The surface this nanobody covers is a patch of β-sheet with an exposed tryptophan and aliphatic side chains, bordered by a charged helix and a polar loop. It belongs to the addiction module toxin RelE from Streptomyces.

The target sequence is MSEAFFSDAAEKILRELTRSEQAAVESVRRALEDDPDPEHARGLPDADPRSESHVVELLPEQTGGRGISVVYRYSQDLDAALILWLIAGP

The starting nanobody is EVQLVESGGGLVQPGGSLTLSCAASGFSFLFDLMAWYRQAPGKKRELVAGVLDDGDTFYMDSVKGRFTISRDNAKNSVYLQMNSLRAEDTAVYYCAAGSEEDPSKLYWGQGTLVTVSS

In silico complex, binder last:
Amino acid sequence: MSEAFFSDAAEKILRELTRSEQAAVESVRRALEDDPDPEHARGLPDADPRSESHVVELLPEQTGGRGISVVYRYSQDLDAALILWLIAGP
Amino acid sequence: EVQLVESGGGLVQPGGSLTLSCAASGFSFLFDLMAWYRQAPGKKRELVAGVLDDGDTFYMDSVKGRFTISRDNAKNSVYLQMNSLRAEDTAVYYCAAGSEEDPSKLYWGQGTLVTVSS
């Protein structure tokens, strides 16, 4: 089963979000653990081949607040995702 | 007093190219995250691309393969190379930056307008 974690920076941002925004971000973290297939985490076929980071976009209607970009990196060797940054809004 | 200043916007025809630049000043160390956002009239500001301090990049799906983000750490600057421009790329483009020392505090520029029109 995949593991998903927040970086220190992402945790600091998370604590500043509203409860509904936090819940939406936690749903993304759980989705990364529940689906061990990294294919849905990859970019489109013509993406920069050196890019190892990925982004999940949460819309304001999904968060109950601001739109949030969830930036994460996945390690296939460790079967683990690290959420590197949360970008809320504007 | 951190300041981010965008430049390079303008009017360009469909299929054309532009390079946007963003220079940071008033900051004594490198940002851990630099990114470009855009806002079209009547729409919410949306992420376009970002780059981390280790050089790794990420893009929204609609610009992958057309846009390239890069950074110059010596100048504390970020660039967006925009190729194969379309009318839907018309927007005010904003530079954003964040530091792991206070990651909840994003710095934003004032924006540079890109118009893609015949």

All structures and outcomes here are computed, and none has been checked by experiment. Residues are numbered sequentially along each chain, not by an antibody scheme.

At the start, the binder's D32 and L33 in CDR1 and E100 and P103 in CDR3 gather around target W85. In CDR2, D54 and D56 form salt bridges with target R73, while F58 rests against target S53 and V71. Each mutant is made from, and compared with, the best binder so far, called the template.

What happens when CDR3 gains an acidic side chain through G98E? Predicted binding is reduced. The glycine only grazes target W85, and the model cannot place the mutant reliably. Glutamate adds bulk and charge and restricts the backbone, any of which might trouble the loop in this template.

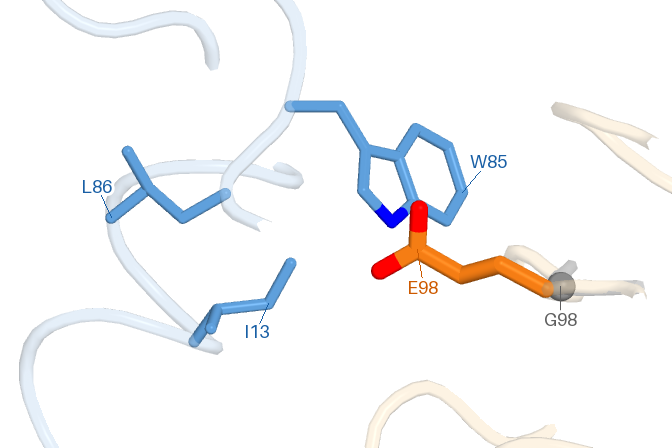
G98E is overlaid on the template's pose, with the old residue gray, the new one orange, and target I13, W85 and L86 blue. These views use one predicted model apiece and draw its polar contacts as dashes; the text goes by what most predictions agree on, which may be fewer bonds.

How does the binder fare with L33S in CDR1 and S104T in CDR3? It comes out behind in the prediction. Binder L33 lies against target W85 and I87, whereas S104 merely brushes the target helix. The mutant's contacts are uncertain. Losing leucine's hydrophobic cover is a plausible cause, though the swaps are not separated.

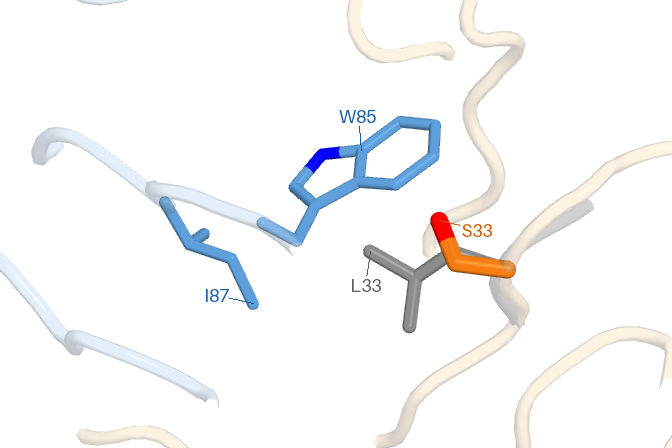
L33S is overlaid on the template's pose beside target W85 and I87.

What about L33T together with L52F in CDR2? Predicted affinity is lower, and no dependable complex emerges. Threonine is shorter and more polar than the leucine covering target W85 and I87. Phenylalanine enlarges a side chain that only just reaches target S53, R73 and L84. Either swap could be responsible.

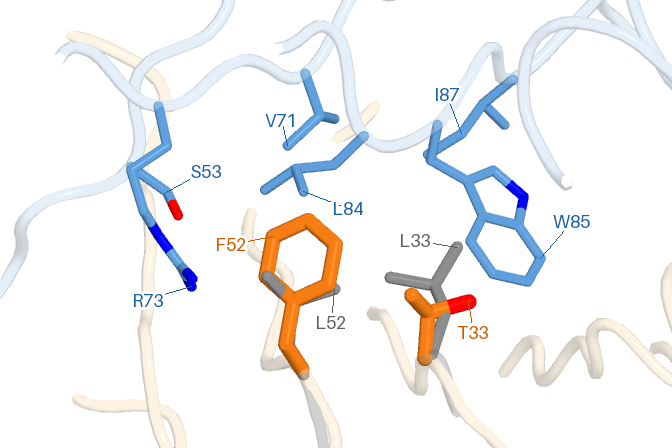
L52F and L33T are overlaid on the template's pose among target S53, V71, R73, L84, W85 and I87.

What does trimming CDR2 with T57A do? Predicted binding is improved, and this mutant becomes the template. The threonine makes a backbone hydrogen bond to target S51, while the alanine just skims target S53. Next door, however, binder F58 gains contact with target H54 and V55, so the smaller residue may let that ring settle onto the strand.

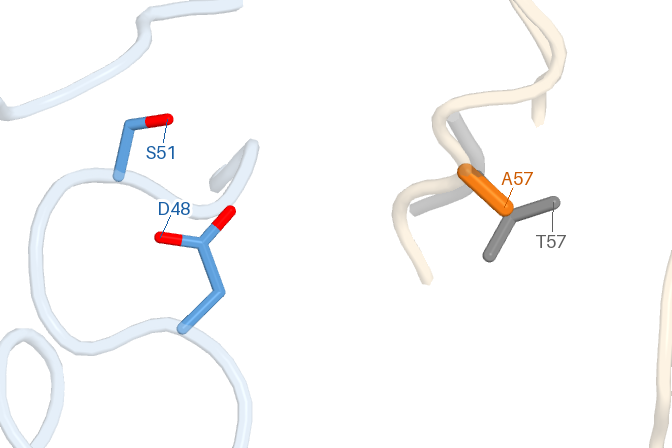
T57A is shown with target D48 and S51.

Suppose the swaps are L33W and D56Q: what follows? By the model, this mutant is far less likely to bind, and its placement is unresolved. Binder D56 hydrogen-bonds to target S53 and forms a salt bridge with target R73, which neutral glutamine cannot reproduce. Tryptophan may also be too bulky where leucine meets target W85.

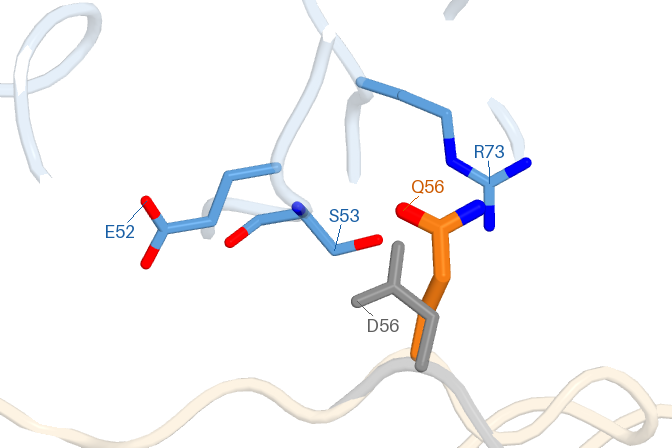
D56Q is overlaid on the template's pose near target E52, S53 and R73.

What if A57T restores the threonine while S104F adds a ring to CDR3? Predicted affinity is lower. Binder T57 recovers its backbone bond to target S51. Position 104 trades a hydrogen bond with target E16 for contact with target I13, E16 and R66, and binder D56 now sits near the like charge of target E52. Undoing the helpful alanine may explain the result without any fault in the phenylalanine.

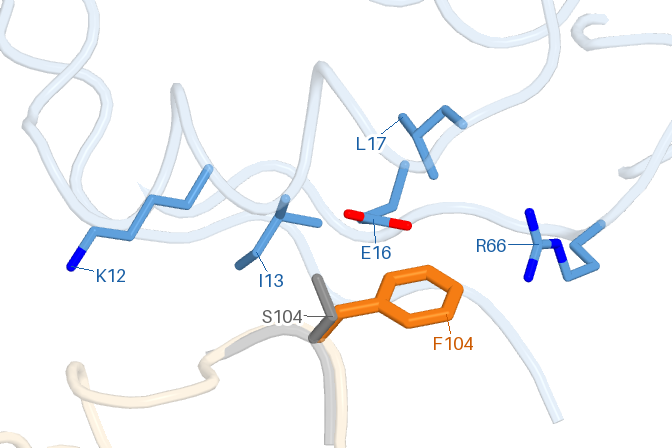
S104F is shown with target K12, I13, E16, L17 and R66.

How does E100M, which removes a charge from CDR3, turn out? It falls behind in the prediction. The glutamate lies against target W85 and makes a backbone hydrogen bond to target K12. Methionine instead meets target D8 and A9, which suggests that these helix contacts do not make up for the ones given away.

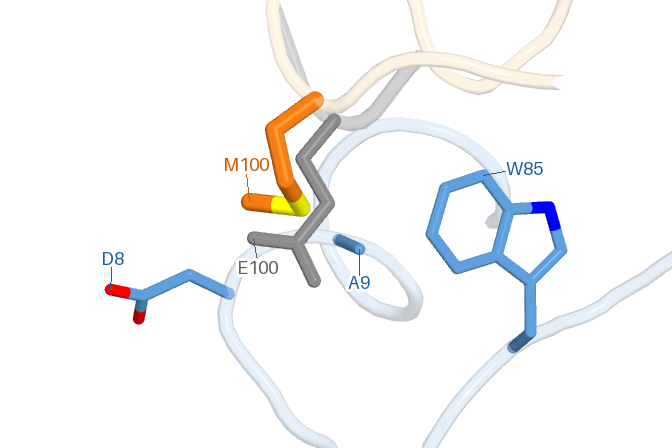
E100M is shown with target D8, A9 and W85.

What comes of the neighbouring CDR3 swaps G98S and S99H? Predicted binding is essentially unchanged, so the template stays. Serine at 98 makes fuller contact with target W85 than glycine does, while position 99 stays at the fringe of that ring. Binder D56 and W108 also gain contact with target E52 and P90, respectively. Touching more of the target does not necessarily make a better design.

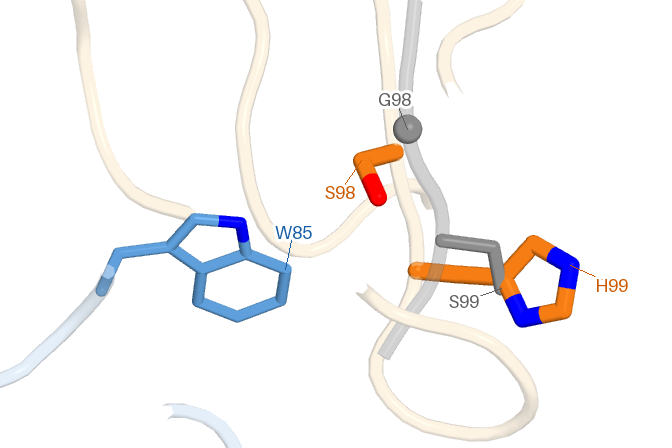
G98S and S99H are shown beside target W85.

And L33V combined with A57S? Predicted binding is sharply reduced, with no trustworthy picture of the complex. Valine is hydrophobic but shorter than leucine, and may fail to reach target W85. Serine adds a hydroxyl where alanine hardly meets target S53, and where threonine has already done less well. Both may contribute.

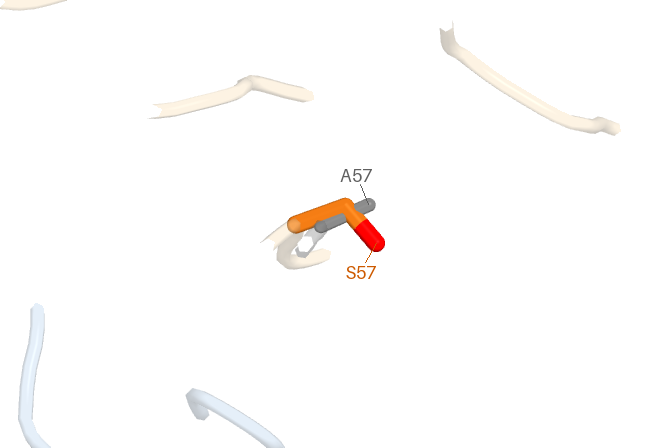
A57S is shown with no target residue close enough to draw.

What is the effect of P103I in CDR3? The mutant is less likely to bind, by the model. The proline nestles between target W85 and the helix residues A9, K12 and I13, but where isoleucine would sit is unclear. Since both are nonpolar, proline's compact shape or its constraint on the backbone probably matters.

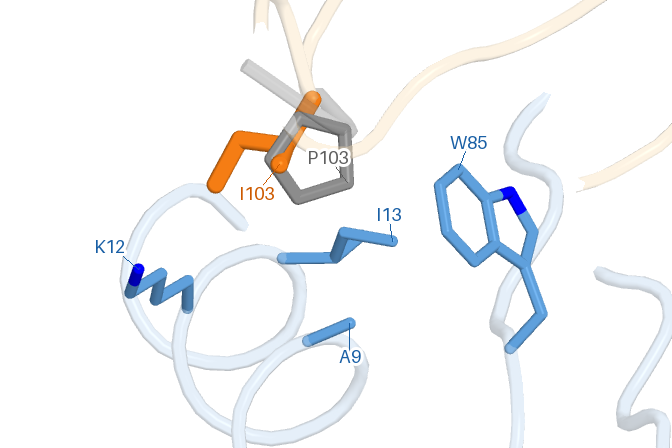
P103I is shown with target A9, K12, I13 and W85.

Where do F58L in CDR2 and L106V in CDR3 leave the design? They leave it far behind in the prediction, without a settled position on the target. Binder F58 spans target S53, H54, V55 and V71, whereas L106 scarcely reaches target I87. Loss of the broad, flat ring is the likelier cause, although both side chains shrink at once.

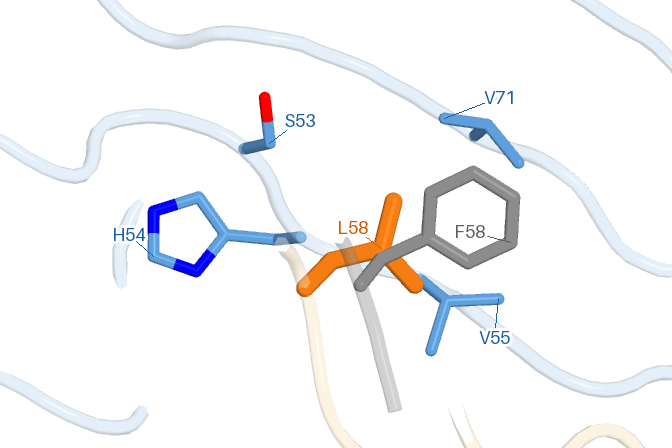
F58L is shown with target S53, H54, V55 and V71.

What does L52F do on its own? Predicted affinity is higher, and the swap joins T57A in the template. Leucine makes only glancing contact with target S53, R73 and L84, but phenylalanine presses against target V71, L84 and W85, apparently filling a hydrophobic space over the sheet. Binder D56 also gains contact with target R73, while F58 loses target H54. The earlier setback with L33T now points toward position 33, though that template also lacks T57A.

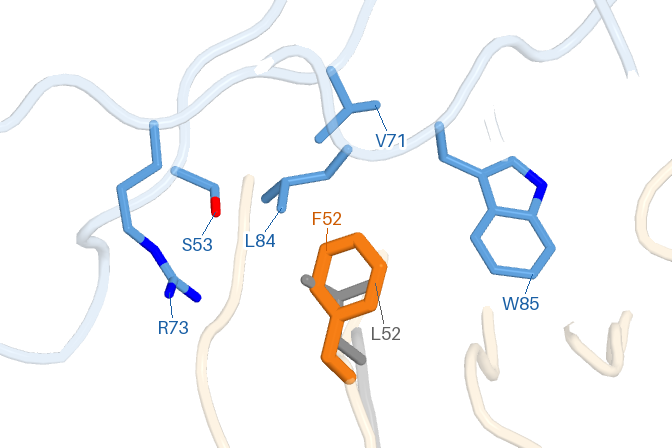
L52F is shown with target S53, V71, R73, L84 and W85.

What if two polar residues become leucines, through D56L and S104L? Predicted binding is greatly reduced, and the model finds no convincing arrangement. Binder D56 hydrogen-bonds to target S53 and its backbone and pairs with target R73, while S104 hydrogen-bonds to target E16. A leucine side chain can make none of these bonds, which probably explains the loss.

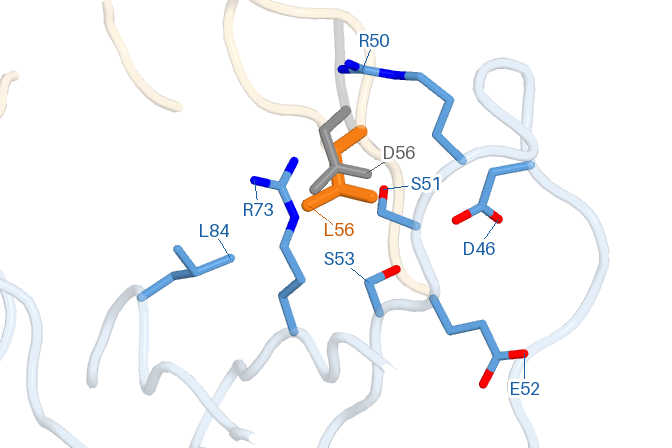
D56L is shown with target D46, R50, S51, E52, S53, R73 and L84.

How do L33A and F58Y perform together? Predicted affinity is much lower, and the new contacts cannot be read with confidence. Alanine removes most of the side chain that meets target W85. Tyrosine adds a hydroxyl to the ring lying on target S53, V55 and V71, which might be hard to accommodate, but the alanine alone could account for the drop.

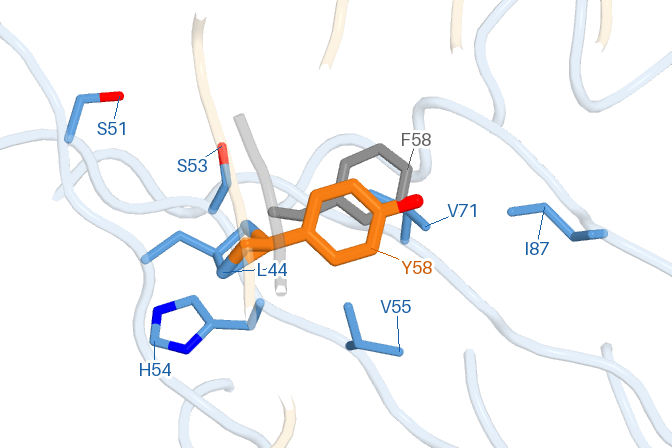
F58Y is shown with target L44, S51, S53, H54, V55, V71 and I87.

What happens when G98E is paired with D102E in CDR3? The mutant comes out ahead in the prediction, and both swaps enter the template. Where glycine only grazes target W85, E98 leans on it and forms a hydrogen bond. Binder D102 sits near the like charge of target E16, whereas E102 has no lasting target contact, which may ease repulsion.

Elsewhere, binder E100 gains a salt bridge with target K12, and binder L33 and Y37 reach target I87 and P90, although D54 loses its bridge to target R73. Why G98E fares differently here is unresolved, since D102E, the reshaped CDR2, or both could be responsible.

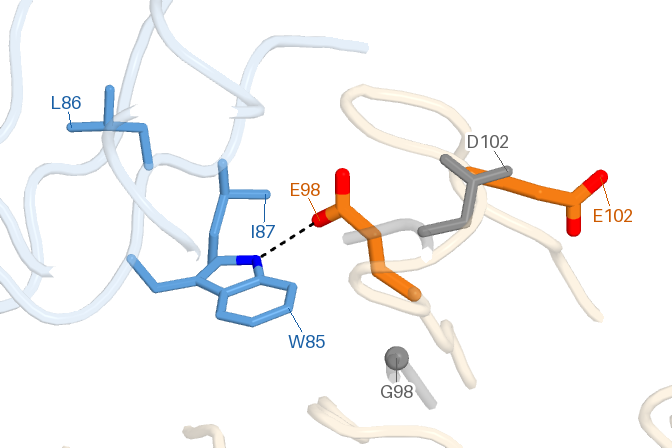
G98E and D102E are shown with target W85, L86 and I87.

What does reversing a charge with E98K bring? By the model, binding becomes far less likely, and the complex is poorly defined. Glutamate can accept a hydrogen bond from the ring NH of target W85, which lysine's side chain cannot. Glycine and serine are tolerated here in an earlier template, so lysine's length or positive charge probably adds its own penalty.

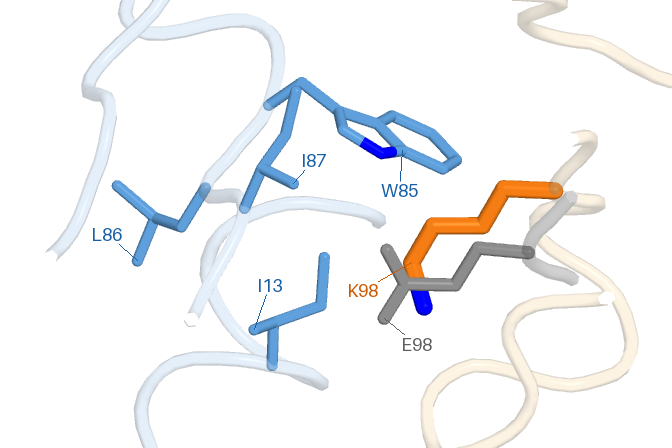
E98K is shown with target I13, W85, L86 and I87.

How about a lysine in each of two loops, A57K and P103K? Predicted binding is strongly reduced, leaving no reliable placement. Binder A57 has little contact beyond a brush with target S53, but P103 fits against target K12, I13 and E16. Lysine at 103 gives up proline's rigidity and could repel target K12, while at 57 it may crowd CDR2.

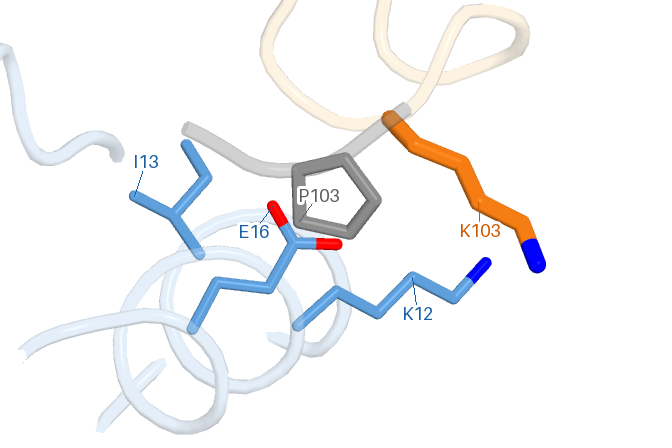
P103K is shown with target K12, I13 and E16.

What follows from F31P in CDR1 and S99T in CDR3? Predicted affinity is higher, and the template takes both swaps. Position 31 has no persistent target contact before or after, and position 99 only skims target W85 either way. The contacts do not explain the gain, though an effect on loop shape is possible.

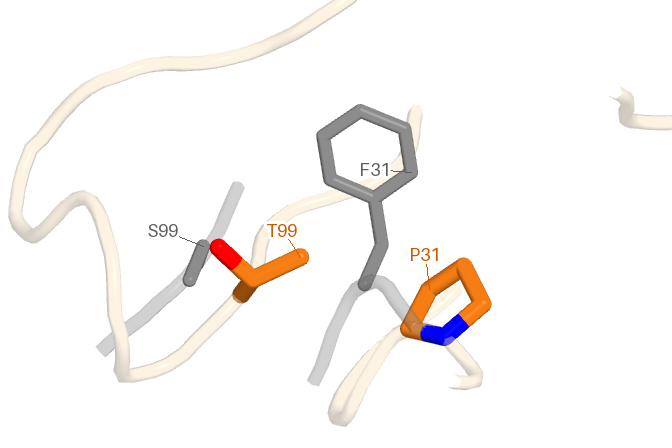
S99T and F31P are shown with no target residue close enough to draw.

What if L33E adds a charge while E98F removes one? This mutant lands far behind in the prediction, and its geometry is uncertain. Glutamate at 33 would put a charge where leucine covers target W85 and I87. Phenylalanine at 98 cannot keep glutamate's hydrogen bond to target W85. Either change could be costly.

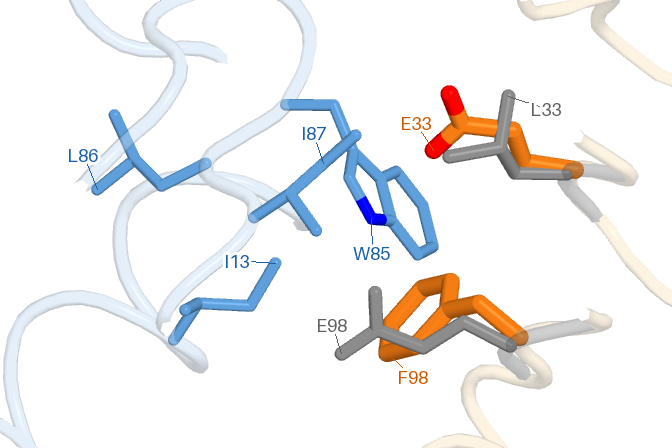
E98F and L33E are overlaid on the template's pose near target I13, W85, L86 and I87.

The best design overall carries F31P, L52F, T57A, G98E, S99T and D102E. Its predicted binding is greatly improved over the start, and its interface is modelled with confidence.

Its sequence is EVQLVESGGGLVQPGGSLTLSCAASGFSFLPDLMAWYRQAPGKKRELVAGVFDDGDAFYMDSVKGRFTISRDNAKNSVYLQMNSLRAEDTAVYYCAAETEEEPSKLYWGQGTLVTVSS

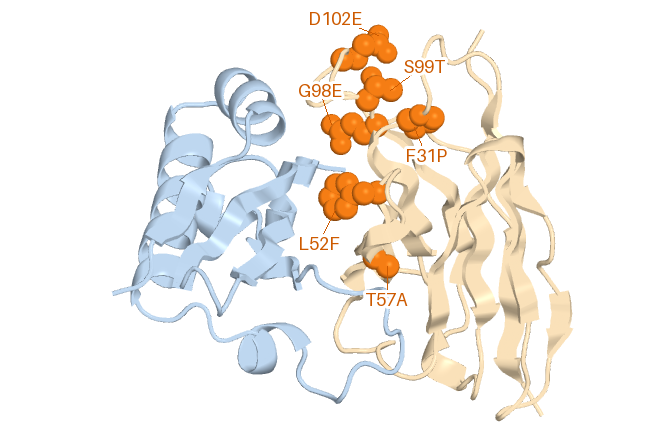
The whole final complex shows the target in pale blue and the binder in pale orange, with side chains that differ from the start as orange spheres.

What, then, does this target want from a binder? The predictions favor hydrophobic cover for its sheet: leucine at binder position 33 over target W85 and I87, phenylalanine at 52 against target V71, L84 and W85, and phenylalanine at 58 across target S53, V55 and V71. Around that core they favor well-placed acids, with binder D56 engaging target S53 and R73, E100 pairing with target K12, and, in the final combination, E98 bonding to target W85. They also favor compact residues at binder positions 103, a proline against the helix, and 57, an alanine beside the aromatic ring. The binder's framework residues Y37, R45 and W108 complete the interface at target P90.

The predictions argue most directly against lysine at binder position 98, methionine at 100 and isoleucine at 103. Replacing binder L33, D56 or F58 also looks unfavorable, although that evidence comes entirely from paired swaps.